# Side-chain changes at the interface between an antibody Fv and a LysR-family protein

## The starting interface

The starting design was an antibody Fv set against a largely helical surface of a LysR-family regulatory helix-turn-helix protein from Variovorax sp. 770b2. All complexes were modelled, and the outcomes drawn from them are predictions, not measurements.

Target sequence: MRLTFQDIDHFLALSDARSRHEAAASLGMTPSALSRVVQRVEAEFGLVLFVRHARALSMTKEGERLAFALRQMSTGYAVATGVIARLRGDCEGRRDAKQLRGIGNLRNAPILQRTGP

Starting design: VH: QVQLVQSGAEVKKPGASVKVSCRASGYISERSTASWVRQAPGQGLEWMGWIYSYLDLTDYSQKLQGRVTMTTDTSTNTVYMELRTLQSDDTAVYYCARALDVKTVLALRYGMEVWGQGTTVTVSS VL: DVVMTQSPLSLPVTLGQPASISCRSSQSLETGYNKQFLNWFQQGPGQSPRRLIYKVSERSSGVPDRFSGSGSGTDFTLKISRVEAEDVGVYYCMQVFLPPHTFGGGTKVEIK

Modelled complex:
């Protein structure tokens, strides 16, 4: 699978929006760049996720089902970010630095850079 | 104005099952959800799970795993919750709560727009 | 499970005075750009619950504008600007971030 977490987050923004322009604006992207993300997701899974030729943004049932599943994954990633932060605090209290070094590398994942504040 | 009408009170023995119905009395979209919440006597609210038949989705509280089943009958605008292997601590008022017309996938998290009157289930030996 | 802690547990209020109810979650209820995973419910004496607020701050249809919600992360607040007799009952916050979705323990609002 060639999709990134960023592609998934962009697709989810589309699934939450009333229009491509609304989604693109919330992400600081052009509508055409966001449409390219949709094309990659559809091609990767071999599914039609948006209604063709619709003037308004409209998802197919398959698109809605996939968006629900990907939303669950995004929530799980945020939970993992919280676990990483707790483990780093525990490491400083317990002096088990070797086991926690691999967890620190997760900070470079695109989703971690987008979790704010 | 949609109203949700639930089936009547039930008294059960430990080990039995109960099936509570919840019928919408007006127009309800095929994009309607149903959630079930229970309240033990003198206690707070406990989420049991939800169903969204439009996308064939269900999700149940892990505490009730294996004992609860939620189903729909779209021809009668009715949802059902069945709780099996009843124990005394299942004594509660059981509420259904629905979103009437969900427009986006994110909106699935904000159901419970309209509530039924509740169904008292008493489990006693 | 995400634990939701409400305070106070009991809130006696004089009619016409403001009321404020706090809700704290055991973990952040945020993902990236979404911070909206908290709802509020009201249950009058002997009645079914009703939804007051969803998405932290959005009033449900028919809910008076004296009710407002705010907060983010782990800390959320429901305010009633001027309490009326019909506002008595138990108020619950609910997180919809992770299953099982969980309610706070409730805050009983009553008139002095």
């Amino acid at each position: 699978m060639r999709l990134t977490f960023q592609d998934i987050d962009h697709f989810l923004a589309l699934s939450d929006a009333r229009s491509r322009h609304e989604a693109a604006a919330s992400l600081g992207m052009t509508p055409s760049a966001l449409s390219r993300v949709v094309q990659r997701v559809e091609a990767e899974f071999g599914l039609v996720l948006f209604v063709r030729h619709a003037r308004a943004l409209s998802m197919t049932k398959e698109g809605e089902r996939l968006a629900f599943a990907l939303r669950q994954m995004s929530t799980g990633y945020a939970v993992a970010t919280g676990v990483i932060a707790r483990l780093r605090g525990d490491c400083e209290g317990r002096r088990d630095a070797k086991q926690l070094r691999g967890i620190g590398n997760l900070r470079n994942a695109p989703i971690l850079q987008r979790t704010g504040p | 104005q949609v109203q949700l009408v639930q089936s009547g009170a039930e008294v059960k023995k430990p080990g039995a099952s109960v099936k509570v119905s919840c019928r919408a009395s007006g127009y309800i979209s095929e994009r309607s959800t149903a959630s079930w919440v229970r309240q033990a006597p003198g206690q707070g609210l406990e989420w049991m799970g939800w169903i969204y038949s439009y996308l064939d989705l269900t999700d149940y509280s892990q505490k009730l795993q294996g004992r609860v089943t939620m189903t729909t009958d779209t021809s009668t605008n009715t949802v059902y919750m069945e709780l099996r292997t009843l124990q005394s601590d299942d004594t509660a008022v059981y509420y259904c709560a629905r979103a009437l017309d969900v427009k986006t996938v994110l909106a699935l998290r904000y159901g419970m727009e309209v509530w039924g009157q509740g169904t008292t289930v008493t489990v006693s030996s | 499970d995400v634990v939701m802690t409400q305070s106070p547990l009991s809130l006696p209020v004089t009619l016409g005075q403001p009321a404020s109810i706090s809700c704290r979650s055991s973990q952040s209820l945020e993902t990236g750009y979404n911070k909206q995973f908290l709802n509020w419910f009201q249950q009058g004496p002997g009645q079914s619950p009703r939804r007051l607020i969803y998405k932290v701050s959005e009033r449900s249809s028919g809910v008076p504008d004296r009710f407002s919600g705010s907060g983010s992360g782990t800390d959320f607040t429901l305010k009633i600007s001027r309490v009326e007799a019909e506002d008595v009952g138990v108020y619950y916050c609910m997180q919809v971030f992770l299953p099982p979705h969980t309610f706070g323990g409730g805050t009983k609002v009553e008139i002095k």

Numbering runs sequentially along each chain. Binder residues are marked VH or VL, and unmarked residues belong to the target.

VH Arg31 formed a salt bridge with Glu64, while CDR-H2 lay along Lys61, Glu64, Arg65 and Phe68. CDR-H3 also covered Phe68 and reached Asp16, with VH Arg109 resting against Arg71 and hydrogen bonding to Gln72 and Thr75. The light chain met Thr75, Ala78 and Val79. Each round modified the best design so far, called the reference, and was compared with it.

## The loops around Phe68 and Arg71

The first round made VL F37Y in CDR-L1, and the design ranked higher. The phenylalanine had made no stable contact, whereas tyrosine hydrogen bonded to Arg71. Its added hydroxyl probably supplied an acceptor for the guanidinium group while preserving the ring. The change was carried forward.

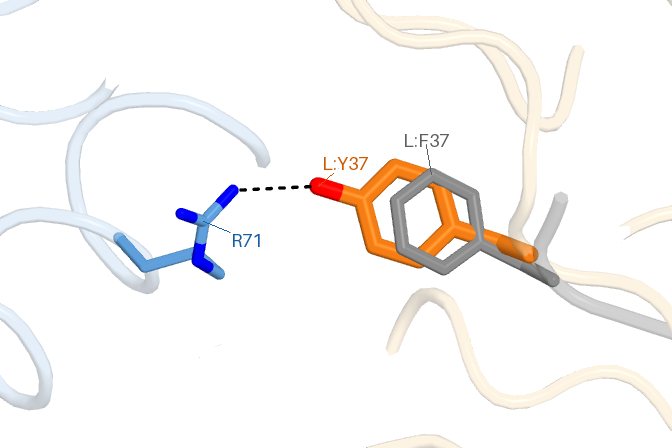
VL F37Y beside Arg71, with the old side chain in gray, the new one in orange and the target in blue. The close-ups each come from a single predicted structure, whose polar contacts are dashed; a bond that most other predictions lack is treated as absent in the text.

Round two combined VH T58Q in CDR-H2, VH A107G and R109F in CDR-H3, and VL V96T in CDR-L3. It ranked higher, and all four changes entered the reference. In a shifted pose, VH Phe109 lay against both Phe68 and Arg71, where arginine had met only Arg71. A neutral ring plausibly suited these aromatic and cationic neighbours better than another positive charge. VL Thr96 gained a backbone hydrogen bond to Arg71, although VL Tyr37 lost its bond there, and the other two changed residues stayed clear of the target. No single change could be credited.

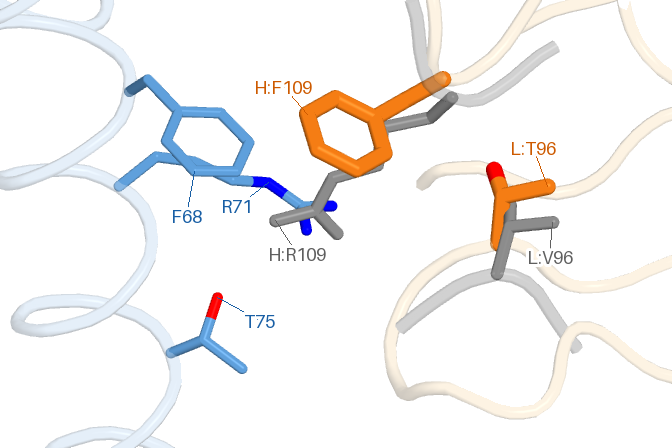
VH R109F and VL V96T with Phe68, Arg71 and Thr75.

VH K103T and F109E, made with VL G32N and Y37G, ranked far lower. Glutamate left Phe68 and only grazed Arg71 despite its complementary charge, while glycine removed the packing of VL Tyr37 against that arginine. Losing two rings around Arg71 was a likely cause, though the pose also moved.

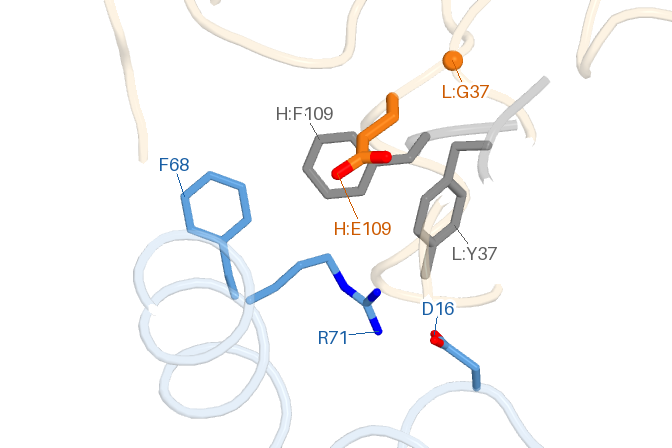
VH F109E and VL Y37G with Asp16, Phe68 and Arg71.

## The light-chain loops and their neighbours

The fourth round, comprising VH Y52N and VL Q27L, Y33H and T96R, ranked lower. In CDR-L1, VL Tyr33 had covered Asp9, Leu12 and Ala13; histidine instead hydrogen bonded to Asp9 and leaned on Leu27. These new contacts apparently did not offset the losses in the shifted pose, which included the hydrogen bonds from VH Tyr52 to Glu64 and from VL Thr96 to Arg71.

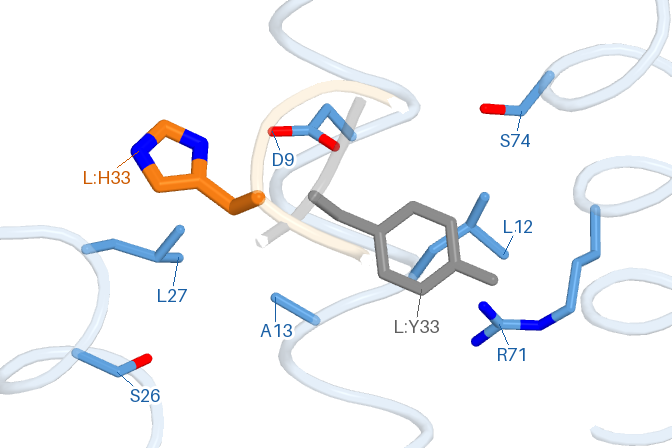
VL Y33H among target residues including Asp9, Leu12, Ala13 and Leu27.

With VL H101Y alone, in CDR-L3, the design ranked higher and became the reference. Histidine had made no lasting contact, and tyrosine only brushed Arg71. Elsewhere, VL Lys35 gained a hydrogen bond to the Asp16 backbone and VH Trp50 left Phe68. The larger ring may have adjusted the neighbouring loops, but its own contacts did not explain the gain.

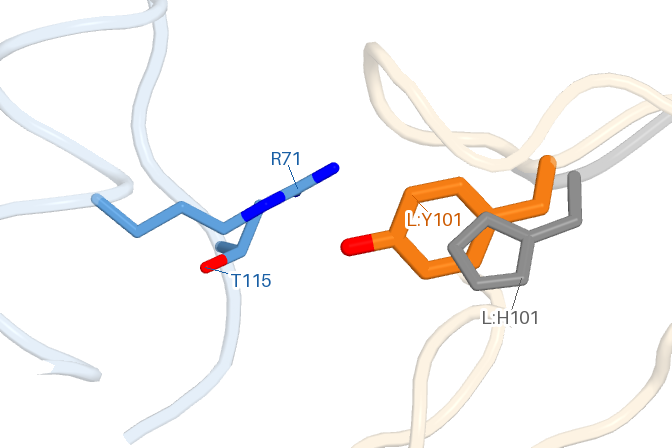
VL H101Y with Arg71 and Thr115.

Next came VH D101N with VL N34S, T96V and L98Q, a set that ranked lower. The pose shifted, and serine lacked the hydrogen bond that VL Asn34 had made to the Ser26 backbone. VL Leu98 had rested on Thr75 and Val79, whereas glutamine scarcely reached Val79, suggesting that this methyl-rich patch preferred a nonpolar partner. The backbone bond to Arg71 survived with VL Val96, so it did not require threonine.

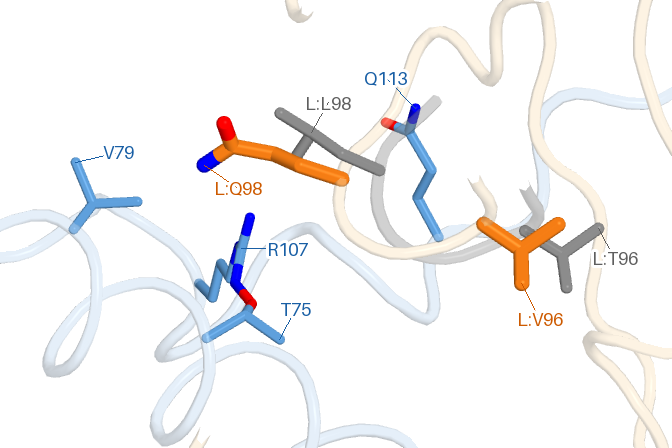
VL L98Q and T96V with Thr75, Val79, Arg107 and Gln113.

Round seven joined VH Y52F and F109R to VL Y37S and Y101H, and ranked far lower. The complex could not be modelled with confidence, leaving the new contacts unknown. The changes removed two tyrosine hydroxyls that had been available to Glu64 and Asp16 and reversed two earlier substitutions, any of which could have contributed.

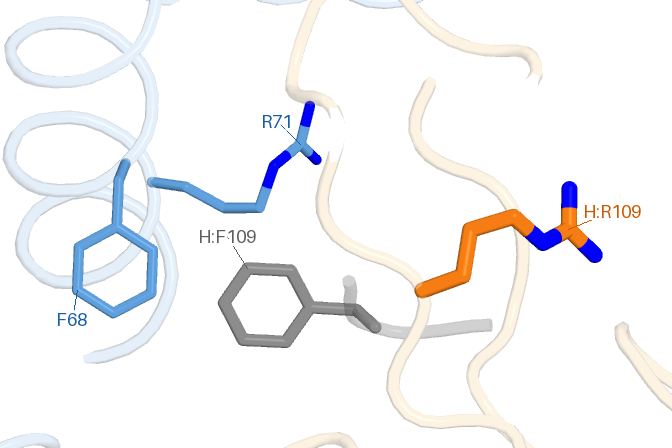
VH F109R with Phe68 and Arg71.

## CDR-H2 and CDR-H3 between Asp16 and Glu64

Shortening one CDR-H3 side chain, through VH L106V, gave a design that ranked lower. Leucine had spanned Ser15, Asp16 and Arg71, but valine retained only Asp16. Since both are hydrophobic, the difference probably lay in reach and shape, with the shorter, β-branched residue unable to bridge the two target segments.

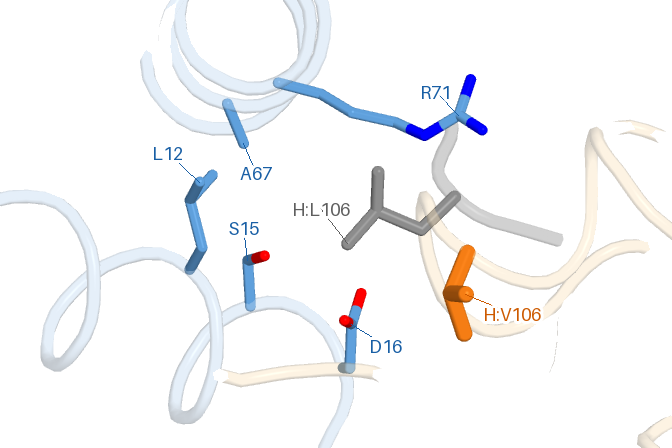
VH L106V with Leu12, Ser15, Asp16, Ala67 and Arg71.

The combination of VH D59Y, V105N and F109W with VL G32Q ranked far lower. VH Val105 had sat against Glu64 and Phe68 and made a backbone hydrogen bond to Glu64; in the altered pose, asparagine lay against Asp16 instead. Tryptophan kept both partners of VH Phe109, and contacts at the other two sites hardly changed. The loss of the valine was therefore the most visible explanation, though it was not tested alone.

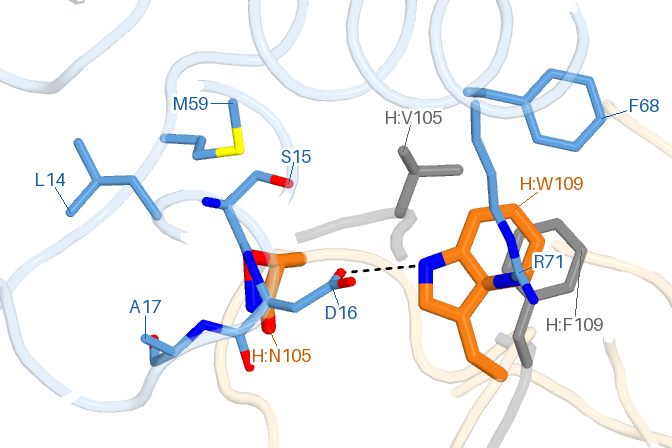
VH V105N and F109W near Ser15, Asp16, Phe68 and Arg71, with the old binder superimposed on the new pose.

Round ten tested VH Y52N by itself, and it ranked lower. This CDR-H2 tyrosine had hydrogen bonded to Glu64, whereas asparagine found no steady partner. An amide can also donate a hydrogen bond, but this one was presumably too short to reach the carboxylate. The same change may thus have accounted for part of the decline in round four.

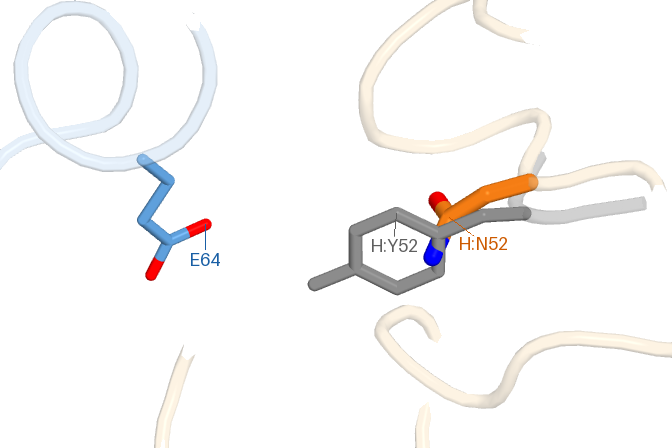
VH Y52N beside Glu64.

After VH F109S, the design ranked below the reference. Serine hydrogen bonded to Arg71 but gave up the ring's packing against both that residue and Phe68. One small polar contact seemed a poor exchange for a broad nonpolar surface.

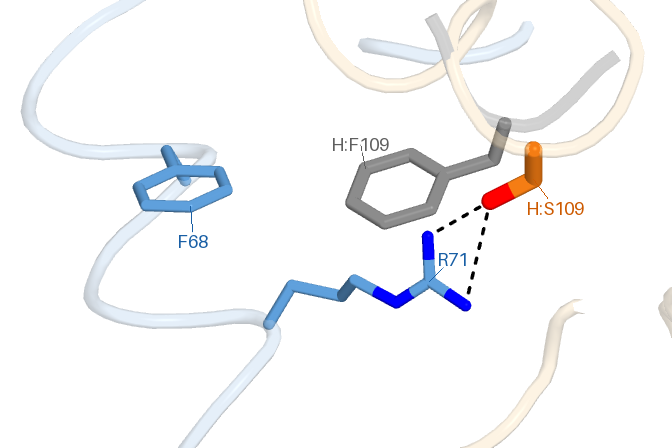
VH F109S with Phe68 and Arg71.

VH L55F, F109L and Y110I, together with VL Y33I, ranked lower. Although the pose moved, VH Phe55 kept the leucine's three partners. Each replacement of a ring with an aliphatic chain, however, cost contacts: VH Leu109 held Phe68 without Arg71, VH Ile110 lost the hydrogen bond and packing at Asp16, and VL Ile33 kept Asp9 without Leu12 or Ala13. Hydrophobicity alone appeared insufficient for this group of positions.

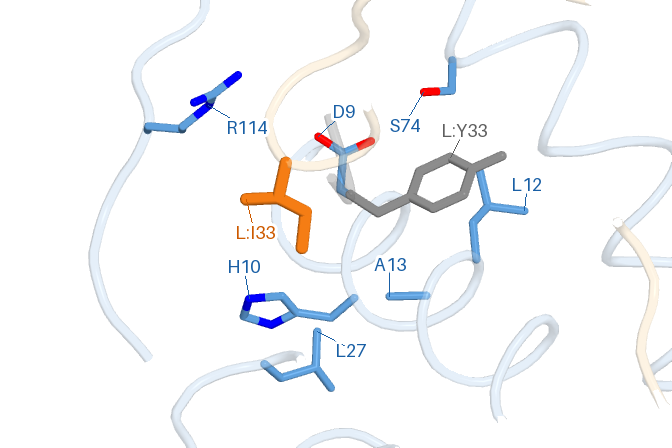
VL Y33I among target residues including Asp9, Leu12 and Ala13.

Round thirteen introduced VH L106K, which ranked lower. Lysine might have been expected to pair with Asp16, yet it made only marginal contact there and lost the leucine's packing on Ser15 and Arg71. The nearby positive charge of Arg71 may have disfavoured it. Taken with the valine result, this suggested a need for both length and nonpolar bulk.

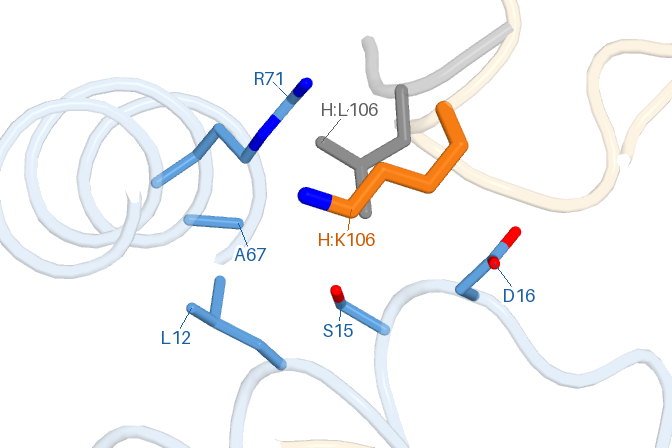
VH L106K with Leu12, Ser15, Asp16, Ala67 and Arg71.

## The helical face from Lys61 to Val79

The CDR-H2 change VH L55I left the ranking about level, and the reference was retained. Isoleucine lay against Lys61, Glu64 and Arg65 just as leucine had. This contact, probably made with the aliphatic portions of those charged residues, seemed tolerant of different branching.

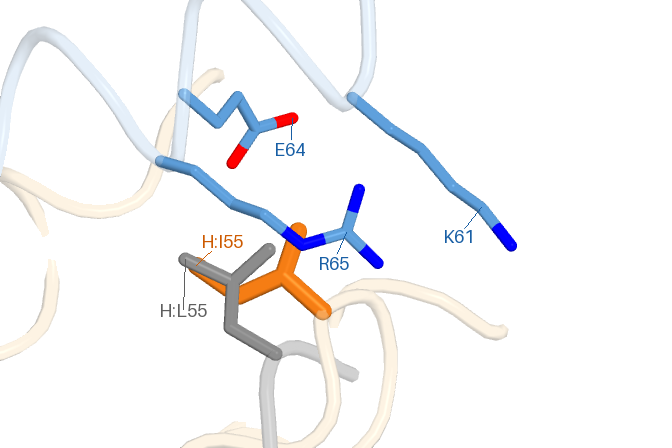
VH L55I with Lys61, Glu64 and Arg65.

A design bearing only VH F109Q ranked lower. Glutamine lost Phe68 and merely skimmed Arg71, which also lost its packing with VL Tyr37 and its backbone bond with VL Thr96. As with serine, a polar side chain apparently could not stand in for the phenyl ring.

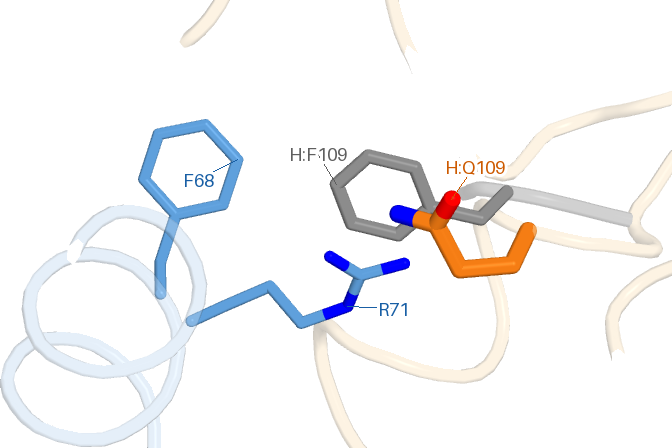
VH F109Q with Phe68 and Arg71.

When VH S29F, Y52S and F109Y were combined with VL L98I, the result ranked lower. In a shifted pose, VH Tyr109 kept Arg71 but not Phe68, VH Ser52 made no bond to Glu64, and VL Ile98 kept Val79 but not Thr75. The CDR-H1 site, VH position 29, remained out of contact. Several modest losses may have added together.

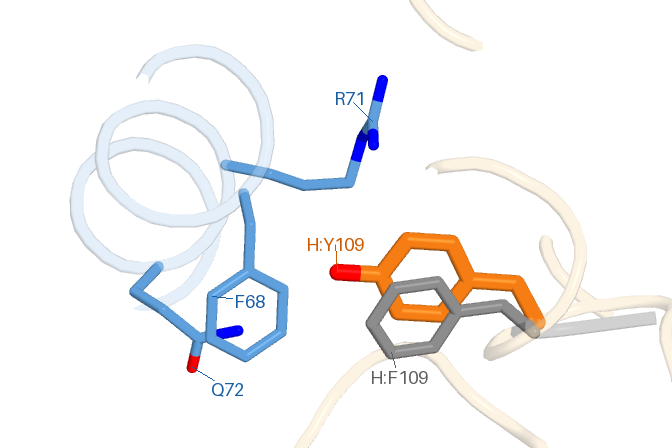
VH F109Y with Phe68, Arg71 and Gln72.

Round seventeen made VH L55M and F109K with VL Y33L and P99L, and the design ranked far lower. No reliable pose emerged from which to read new contacts. Possible causes included the removal of two interface rings, a positive charge at a site that had faced Arg71, and the loss of a proline that may have shaped CDR-L3 without steadily touching the target.

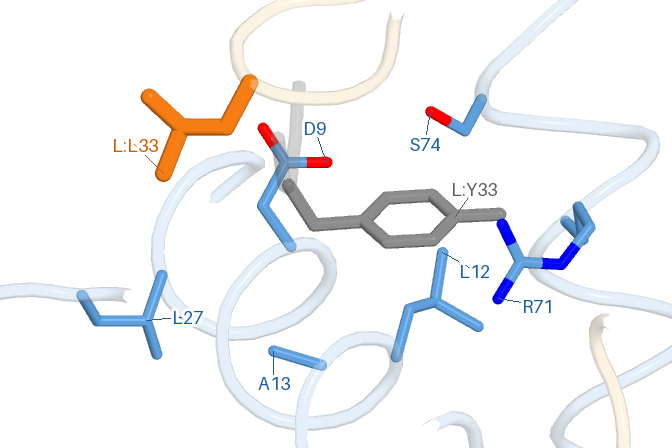
VL Y33L among target residues including Asp9, Leu12, Ala13 and Leu27.

## The interface as a whole

The best design was the reference established in round five, carrying VH T58Q, A107G and R109F and VL F37Y, V96T and H101Y. It ranked far higher than the starting design, and its interface was predicted with confidence.

Final design: VH: QVQLVQSGAEVKKPGASVKVSCRASGYISERSTASWVRQAPGQGLEWMGWIYSYLDLQDYSQKLQGRVTMTTDTSTNTVYMELRTLQSDDTAVYYCARALDVKTVLGLFYGMEVWGQGTTVTVSS VL: DVVMTQSPLSLPVTLGQPASISCRSSQSLETGYNKQYLNWFQQGPGQSPRRLIYKVSERSSGVPDRFSGSGSGTDFTLKISRVEAEDVGVYYCMQTFLPPYTFGGGTKVEIK

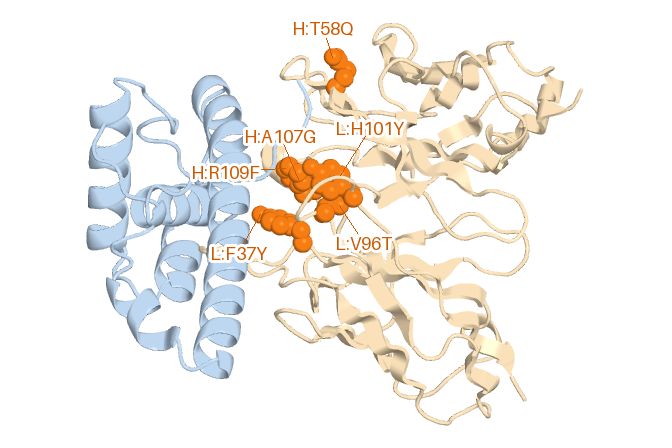
The final complex, with the target in pale blue, the binder in pale orange and side chains that differ from the start as orange spheres.

The predictions favoured a nonpolar CDR-H3 core, with VH Phe109 across Phe68 and Arg71, VH Leu106 bridging Ser15, Asp16 and Arg71, and VH Val105 against Glu64 and Phe68. Around it they favoured tyrosines able to reach charged partners: VH Tyr52 at Glu64, VH Tyr110 at Asp16, and VL Tyr37 between Asp16 and Arg71. VL Tyr101 also helped, for less clear reasons. The flanks were covered by the ring of VL Tyr33, by VL Phe97 and VL Leu98 over Thr75 and Val79, and by leucine or isoleucine at VH position 55.

Single changes supported the preferences at VH positions 52, 106 and 109 and VL positions 37 and 101, and the tolerance at VH position 55; the rest were inferred from combined changes or contacts alone. The predictions argued against shortening VH Tyr52 or VH Leu106, stripping rings from around Arg71, and exchanging core packing for polar or charged groups, even where a complementary charge lay close by.